# Substitutions in a nanobody designed against a bacterial DUF4426 domain-containing protein

The target, a bacterial DUF4426 domain-containing protein: MNTSRILCFLFLCMYSKVTPAAQYLDHGEHRIHYTTFSSMIIPPDVAKAHNIVRSEQRVILNLSVLKLDQSIPVLISGHVTNLLNQRFKLTFNEVVESDALYYLAHHQALEHDTLRYDILVKLTTDEAVPIKFLRRYD

The starting nanobody, numbered sequentially along the chain: QVQLQESGGGLVQAGGSLRLSCAASGSLSSNNIMGWYRQAPGKEREFVAAISTLGRTDYADSVKGRFTISRDNAKNTVYLQMNSLKPEDTAVYYCAVLDDDNPDGPYWGQGTQVTVSS

A model of the two together, with the target as the first chain:
């Protein structure tokens, strides 16, 4: 299975309508999808292509921005903060797969930690949209 | 610091075409967005088009189908091909670059005037 088909699969799962507790935020005509998943789900050749070390403590953060159901380019920045108030900068890399555009970042999550995500999405309209959420790692 | 230089503006009759260019000098992050914005007299600056380093684009509804944005990554240059121009396209067109390394927002060019006569 080649890298493009694997990343397309991950992208389709993010856009699935069968996710009733969908992780998205609407801002005007834009919908910002965001999700986290284990780096172990990513095939080794895809992880190598994106400089991601696959491990049970490495988490992938995936974001995409839709305008009228089409993914568009955005600028994304942010950080995660653990229970000890240690702050880790998130670096997002653009991924293009056929007609899909999404952004991947990765970070460490240790057992029994709670991470606060603070993400800023700058739209091409020059509007900045904050996204904040928590994830527990028990 | 990034500096932007626009060119290609001018006066054109309705239905005509123009091609804008904008060259960026300085260091850009690998994940940047180059784009075009415009400001007509008495109006707020509005988004026109944007393109990522991997070639993904976004357009304002008012220009979709008539304008095409492109970029040359080796030259750090963005282009805007404007076809089927209308008098309402008359504005100062600004080149912009969105870059993580600038916390104060986009880098902006000085603008180039586009005037479409009826």

All structures and binding outcomes here are computer predictions, not measurements.

1. We looked at I33->Q, in the binder's CDR1, and the prediction was sharply reduced binding. I33 had rested against the target's P73 and V74, whereas the glutamine variant could not be placed reliably. A polar amide is probably a poor partner for these nonpolar side chains. The starting sequence remained the working design.

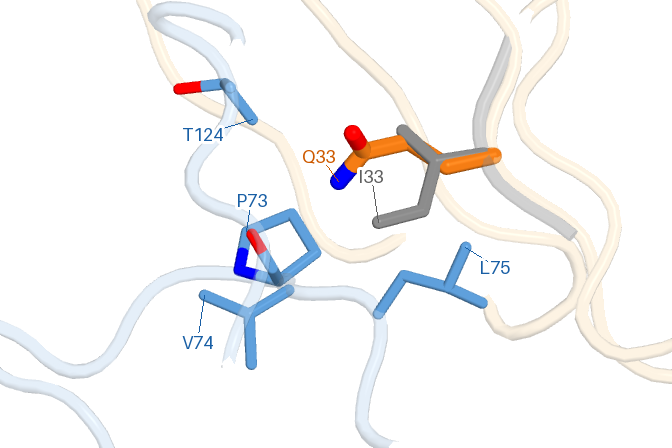
I33->Q is overlaid on the earlier design's pose near target P73, V74, L75 and T124, with the old side chain gray, the new one orange and target residues blue. In every panel, a dashed line is a polar contact in that particular model; the text follows the consensus of the predictions, so the two can differ.

2. The interaction made by the D58->W variant, in CDR2, was predicted to be far weaker than that of the working design. D58 had formed a salt bridge with the target's K67, hydrogen-bonded to T124 and leaned on I72. With tryptophan, no dependable pose emerged. Losing the charge and adding a bulky ring could each have contributed, and D58 stayed.

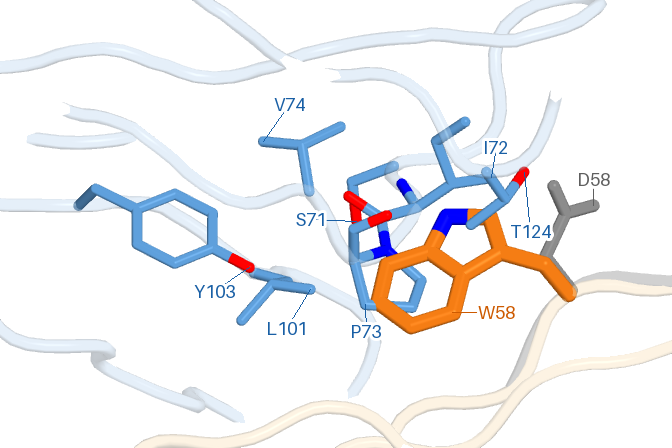
D58->W is overlaid on the earlier design's pose, near target I72, P73, V74 and T124.

3. Within the binder's CDR2, S52->G increased the predicted affinity. The serine had hydrogen-bonded to the target's E94, while glycine only grazed P73. However, the binder's T53 took up hydrogen bonding to E94, and its R56 traded contact with target V96 for P73. Removing the side chain may have let the loop settle closer while a neighbor looked after the glutamate. This variant became the working design.

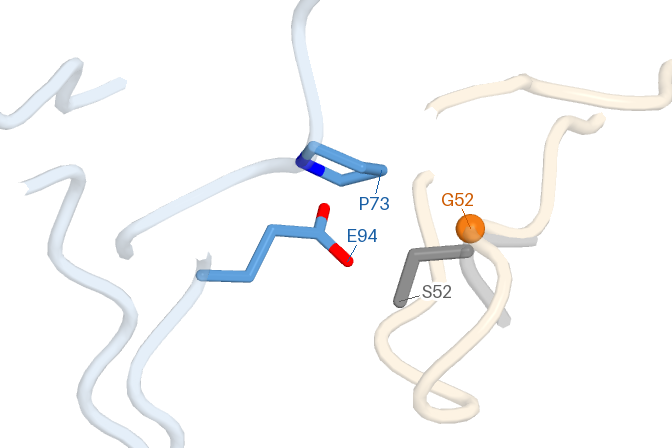
S52->G is shown with target P73 and E94.

4. When the binder carried L98->P, in CDR3, its predicted affinity fell. Leucine lay against the target's L75 in the working design, and so did proline, but the pose shifted. The binder's T53 gained a backbone hydrogen bond to E94, while A50 lost contact with target T124, and R56 no longer nestled against P73 and D99. The shorter, rigid proline probably seated the binder less well, so we kept L98.

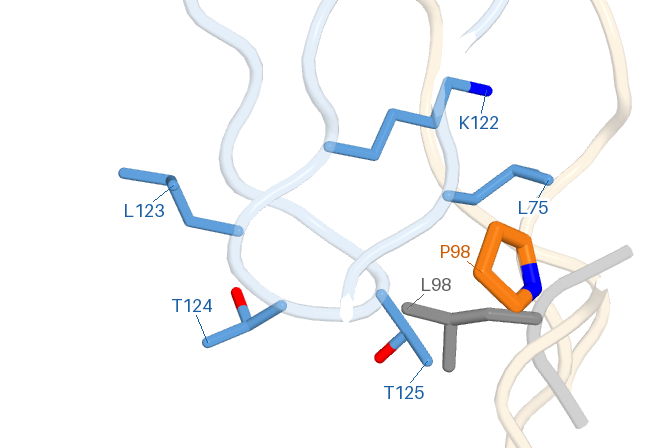
L98->P is shown with target L75 and the stretch from K122 to T125.

5. Under G52->L, predicted affinity went down steeply. Glycine had just brushed the target's P73, and the leucine variant had no trustworthy pose. Since even serine had fared worse than glycine, the likely reading is that this spot has little room for a side chain. G52 was retained.

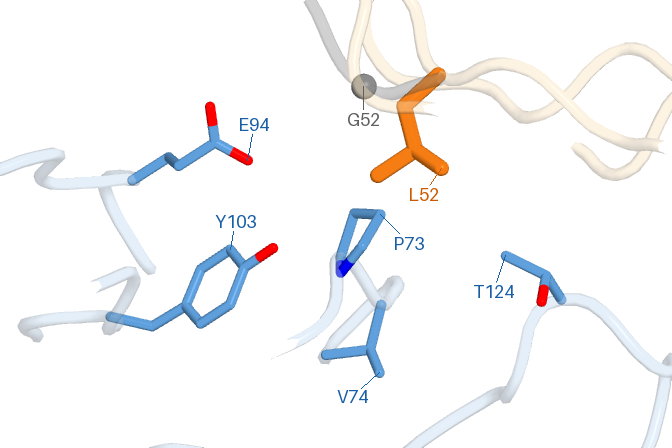
G52->L is shown with target P73, V74, E94, Y103 and T124.

6. Next came R56->V, in CDR2, and the predicted call was enhanced binding. Arginine had lain along the target's P73, D99 and L101, with a hydrogen bond to the D99 backbone. Valine instead sat against S71, I72 and L101, and the binder's P106 lost contact with target D126. A compact hydrophobic group apparently suited this largely nonpolar patch better than a long, charged one, even without the hydrogen bond. V56 joined G52 in the working design.

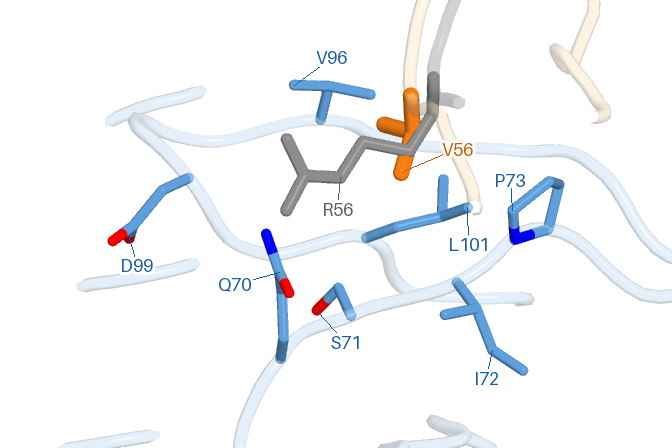
R56->V is shown with target S71, I72, P73, V96, D99 and L101.

7. The L54->I variant, also in CDR2, lost strength against the working design in the prediction. Leucine had covered E94, V95 and V96 on a target strand. Isoleucine kept E94 and V96 but missed V95, although the binder's P106 regained target D126. The two side chains are isomers, so branching next to the backbone probably gave a poorer fit along the strand. L54 stayed.

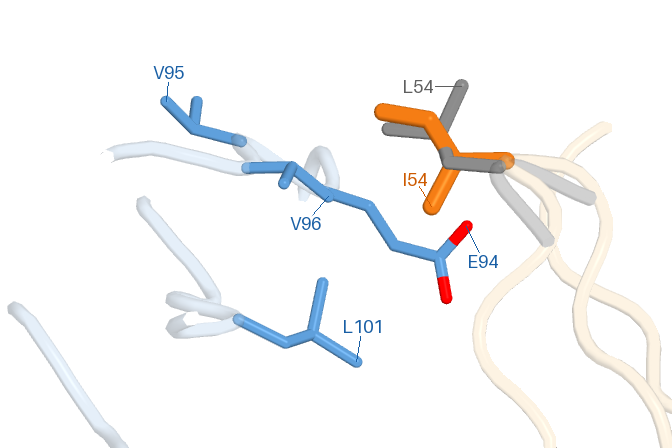
L54->I is shown with target E94, V95, V96 and L101.

8. The D58->F substitution greatly decreased the binder's predicted affinity. As with tryptophan, no reliable pose was found, and phenylalanine could reproduce neither aspartate's salt bridge to target K67 nor its hydrogen bond to T124. The site seems to favor a small acid, though these aromatic variants could not separate charge from size. We kept D58.

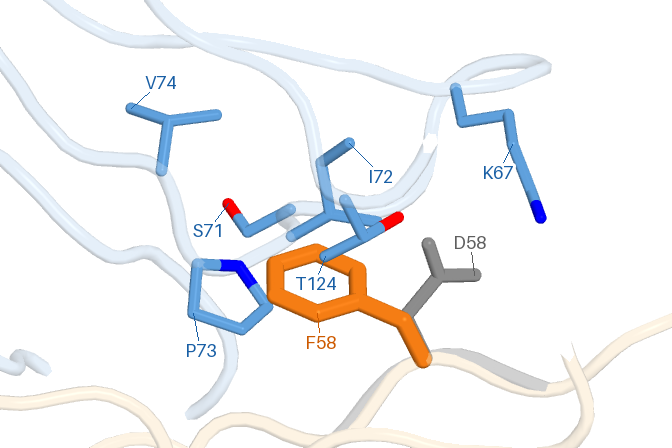
D58->F is overlaid on the earlier design's pose, near target K67, I72, P73 and T124.

9. With L98->A in the binder, predicted affinity fell a long way. Leucine had made firm contact with the target's L75, which alanine scarcely reached. Alongside the milder loss with proline, which still met L75, this suggested that position 98 needs enough hydrophobic bulk to bridge the gap. The working design was unchanged.

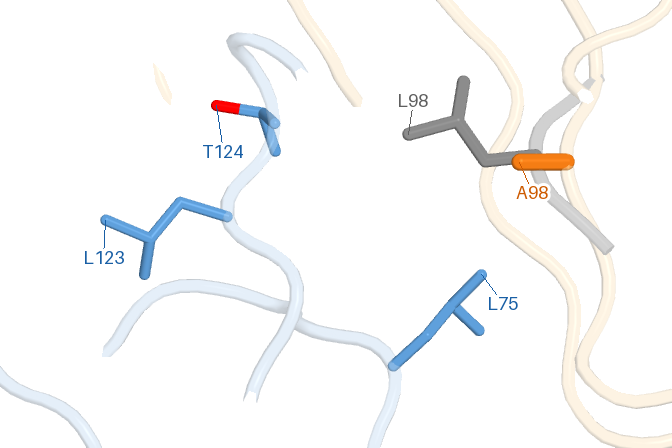
L98->A is shown with target L75, L123 and T124.

10. Under L54->F, computed affinity went down. Like isoleucine, phenylalanine touched the target's E94 and V96 but gave up leucine's contact with V95. Extra hydrophobic area was apparently no substitute for the shape of leucine, which we retained.

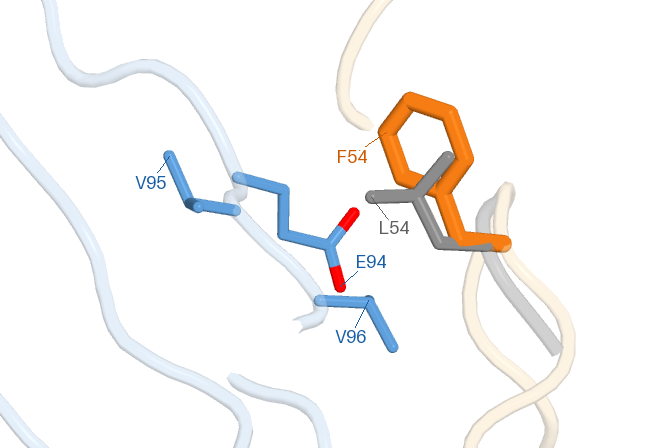
L54->F is shown with target E94, V95 and V96.

11. We looked at V56->I, which was predicted to leave binding about the same. Isoleucine kept valine's contacts with the target's S71, I72 and L101, and also reached V96 and D99. The patch seemed to accept either branched hydrophobic residue, and touching more of the target brought no clear benefit. V56 stayed in the working design.

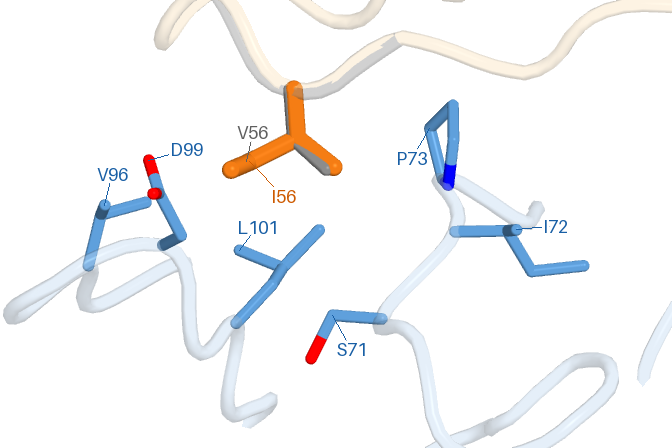
V56->I is shown with target S71, I72, P73, V96, D99 and L101.

12. The interaction made by the N32->T variant, in CDR1, was modelled as weaker than the working design's. Asparagine had only skimmed the target's L75, and threonine made no consistent contact. Elsewhere, the binder's T53 lost its hydrogen bond to target E94. N32 may therefore matter indirectly, by helping to position the loops, and it was kept.

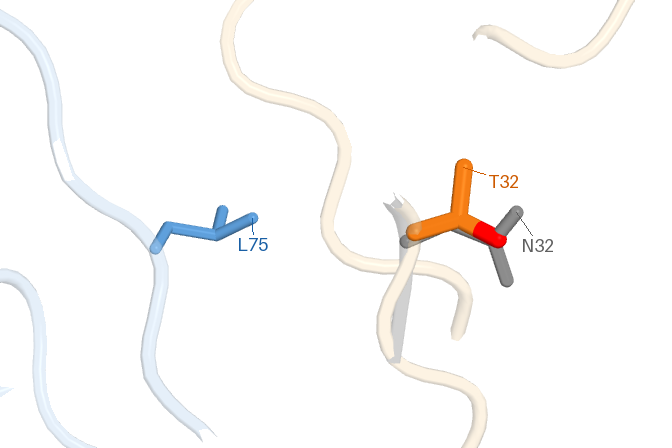
N32->T is shown with target L75.

13. Within the binder, I33->L increased the predicted affinity. Isoleucine had by then been touching the target's P73, V74 and L75, whereas leucine touched only P73 and V74. The binder's N31 moved its hydrogen bond from the backbone of target F92 to that of I76, and V56 let go of I72. Meanwhile, the binder's T53 and L54 both gained backbone hydrogen bonds to E94. Leucine may have kept the nonpolar contact while letting CDR2 line up better with the target strand. L33 entered the working design.

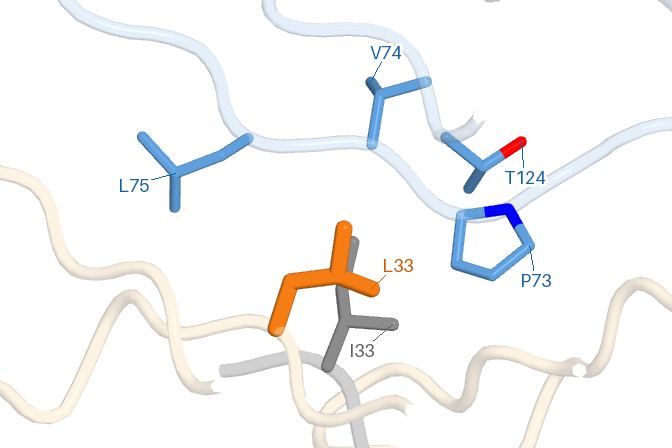
I33->L is shown with target P73, V74, L75 and T124.

14. When the binder carried L33->F, its predicted affinity dropped sharply. The ring kept leucine's contacts with target P73 and V74 and added L75 and T124, while the binder's A50 picked up T124 and V56 regained I72. But L54 lost its backbone hydrogen bond to E94, D58 left P73, and the salt bridge then joining the binder's D100 to target K89 broke. The larger side chain probably nudged the rest of the interface out of alignment, so L33 stayed.

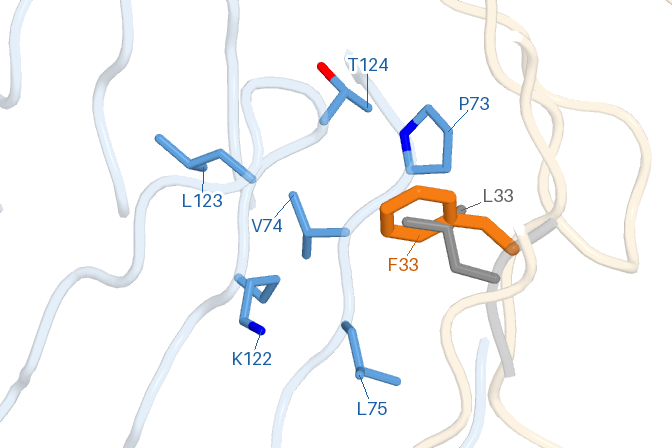
L33->F is shown with target P73, V74, L75, K122 and T124.

15. Under D104->Q, in CDR3, predicted affinity held roughly steady. Aspartate had made only glancing contact with the target's K122. In the variant, the binder's Q104 and G105 both formed backbone hydrogen bonds to that lysine. These contacts do not explain why the outcome hardly moved, and the substitution was not carried forward.

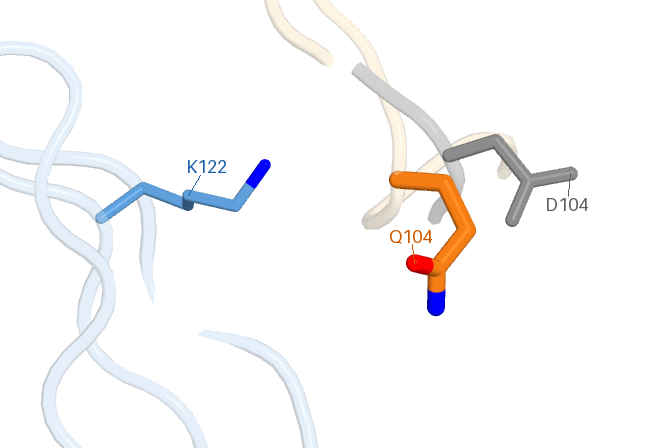
D104->Q is shown with target K122.

16. We looked at L54->Y, and the predicted call was much reduced binding. Tyrosine still met the target's E94 and V96, but lost leucine's contact with V95 and its backbone hydrogen bond to E94. The binder also lost the hydrogen bond from N31 to the target's I76 backbone, the contact of D58 with P73, and the salt bridge from D100 to K89. Every replacement at 54 had missed V95, and this bulky, polar-tipped ring apparently disturbed distant contacts too. We kept L54.

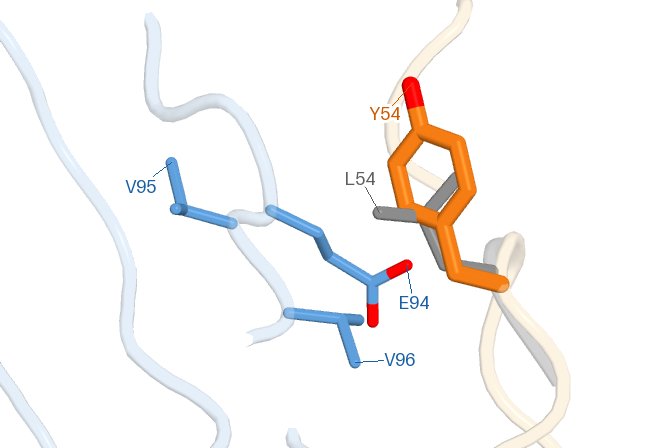
L54->Y is shown with target E94, V95 and V96.

The best design overall was variant 13, carrying I33->L/S52->G/R56->V. Its interface was modelled with confidence, and it was predicted to bind far better than the starting nanobody.

Its sequence: QVQLQESGGGLVQAGGSLRLSCAASGSLSSNNLMGWYRQAPGKEREFVAAIGTLGVTDYADSVKGRFTISRDNAKNTVYLQMNSLKPEDTAVYYCAVLDDDNPDGPYWGQGTQVTVSS

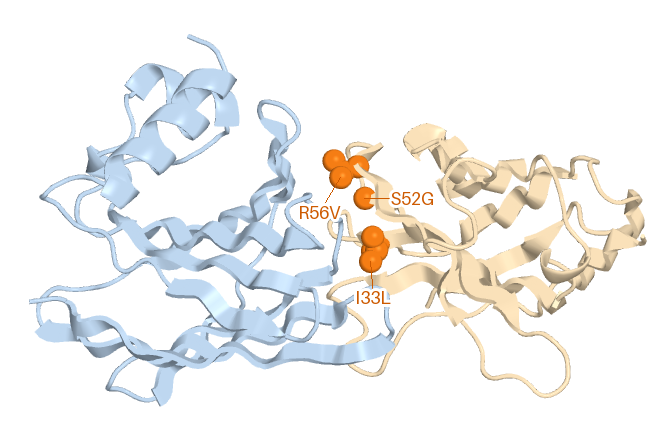
The whole final complex is shown with the target pale blue, the binder pale orange and the side chains that differ from the start as orange spheres.

For this target, the predictions favor aliphatic side chains of the right shape. On the binder, that means leucine at 33 against the target's P73 and V74, leucine at 54 along E94 to V96, leucine at 98 against L75, and valine or isoleucine at 56 against L101. They also favor glycine at 52, asparagine over threonine at 32, and aspartate at 58, where it pairs with target K67 and hydrogen-bonds to T124.

Around this core, the final model had the binder's T53 and L54 hydrogen-bonded to target E94, N31 to the I76 backbone, and P103 to K122. Framework residues Y37 and F47 met T124, and the acidic D100 and D101 paired with K89. Apart from L54, these positions were never varied, so their individual worth is unknown.

The predictions argue against aromatic rings at binder positions 33, 54 and 58, glutamine at 33, isoleucine at 54, bulk at 52, and shorter side chains at 98. Extra contacts alone did not signal a gain: the predictions appear to favor side chains that fit their own patch while leaving the surrounding hydrogen bonds and salt bridges in place.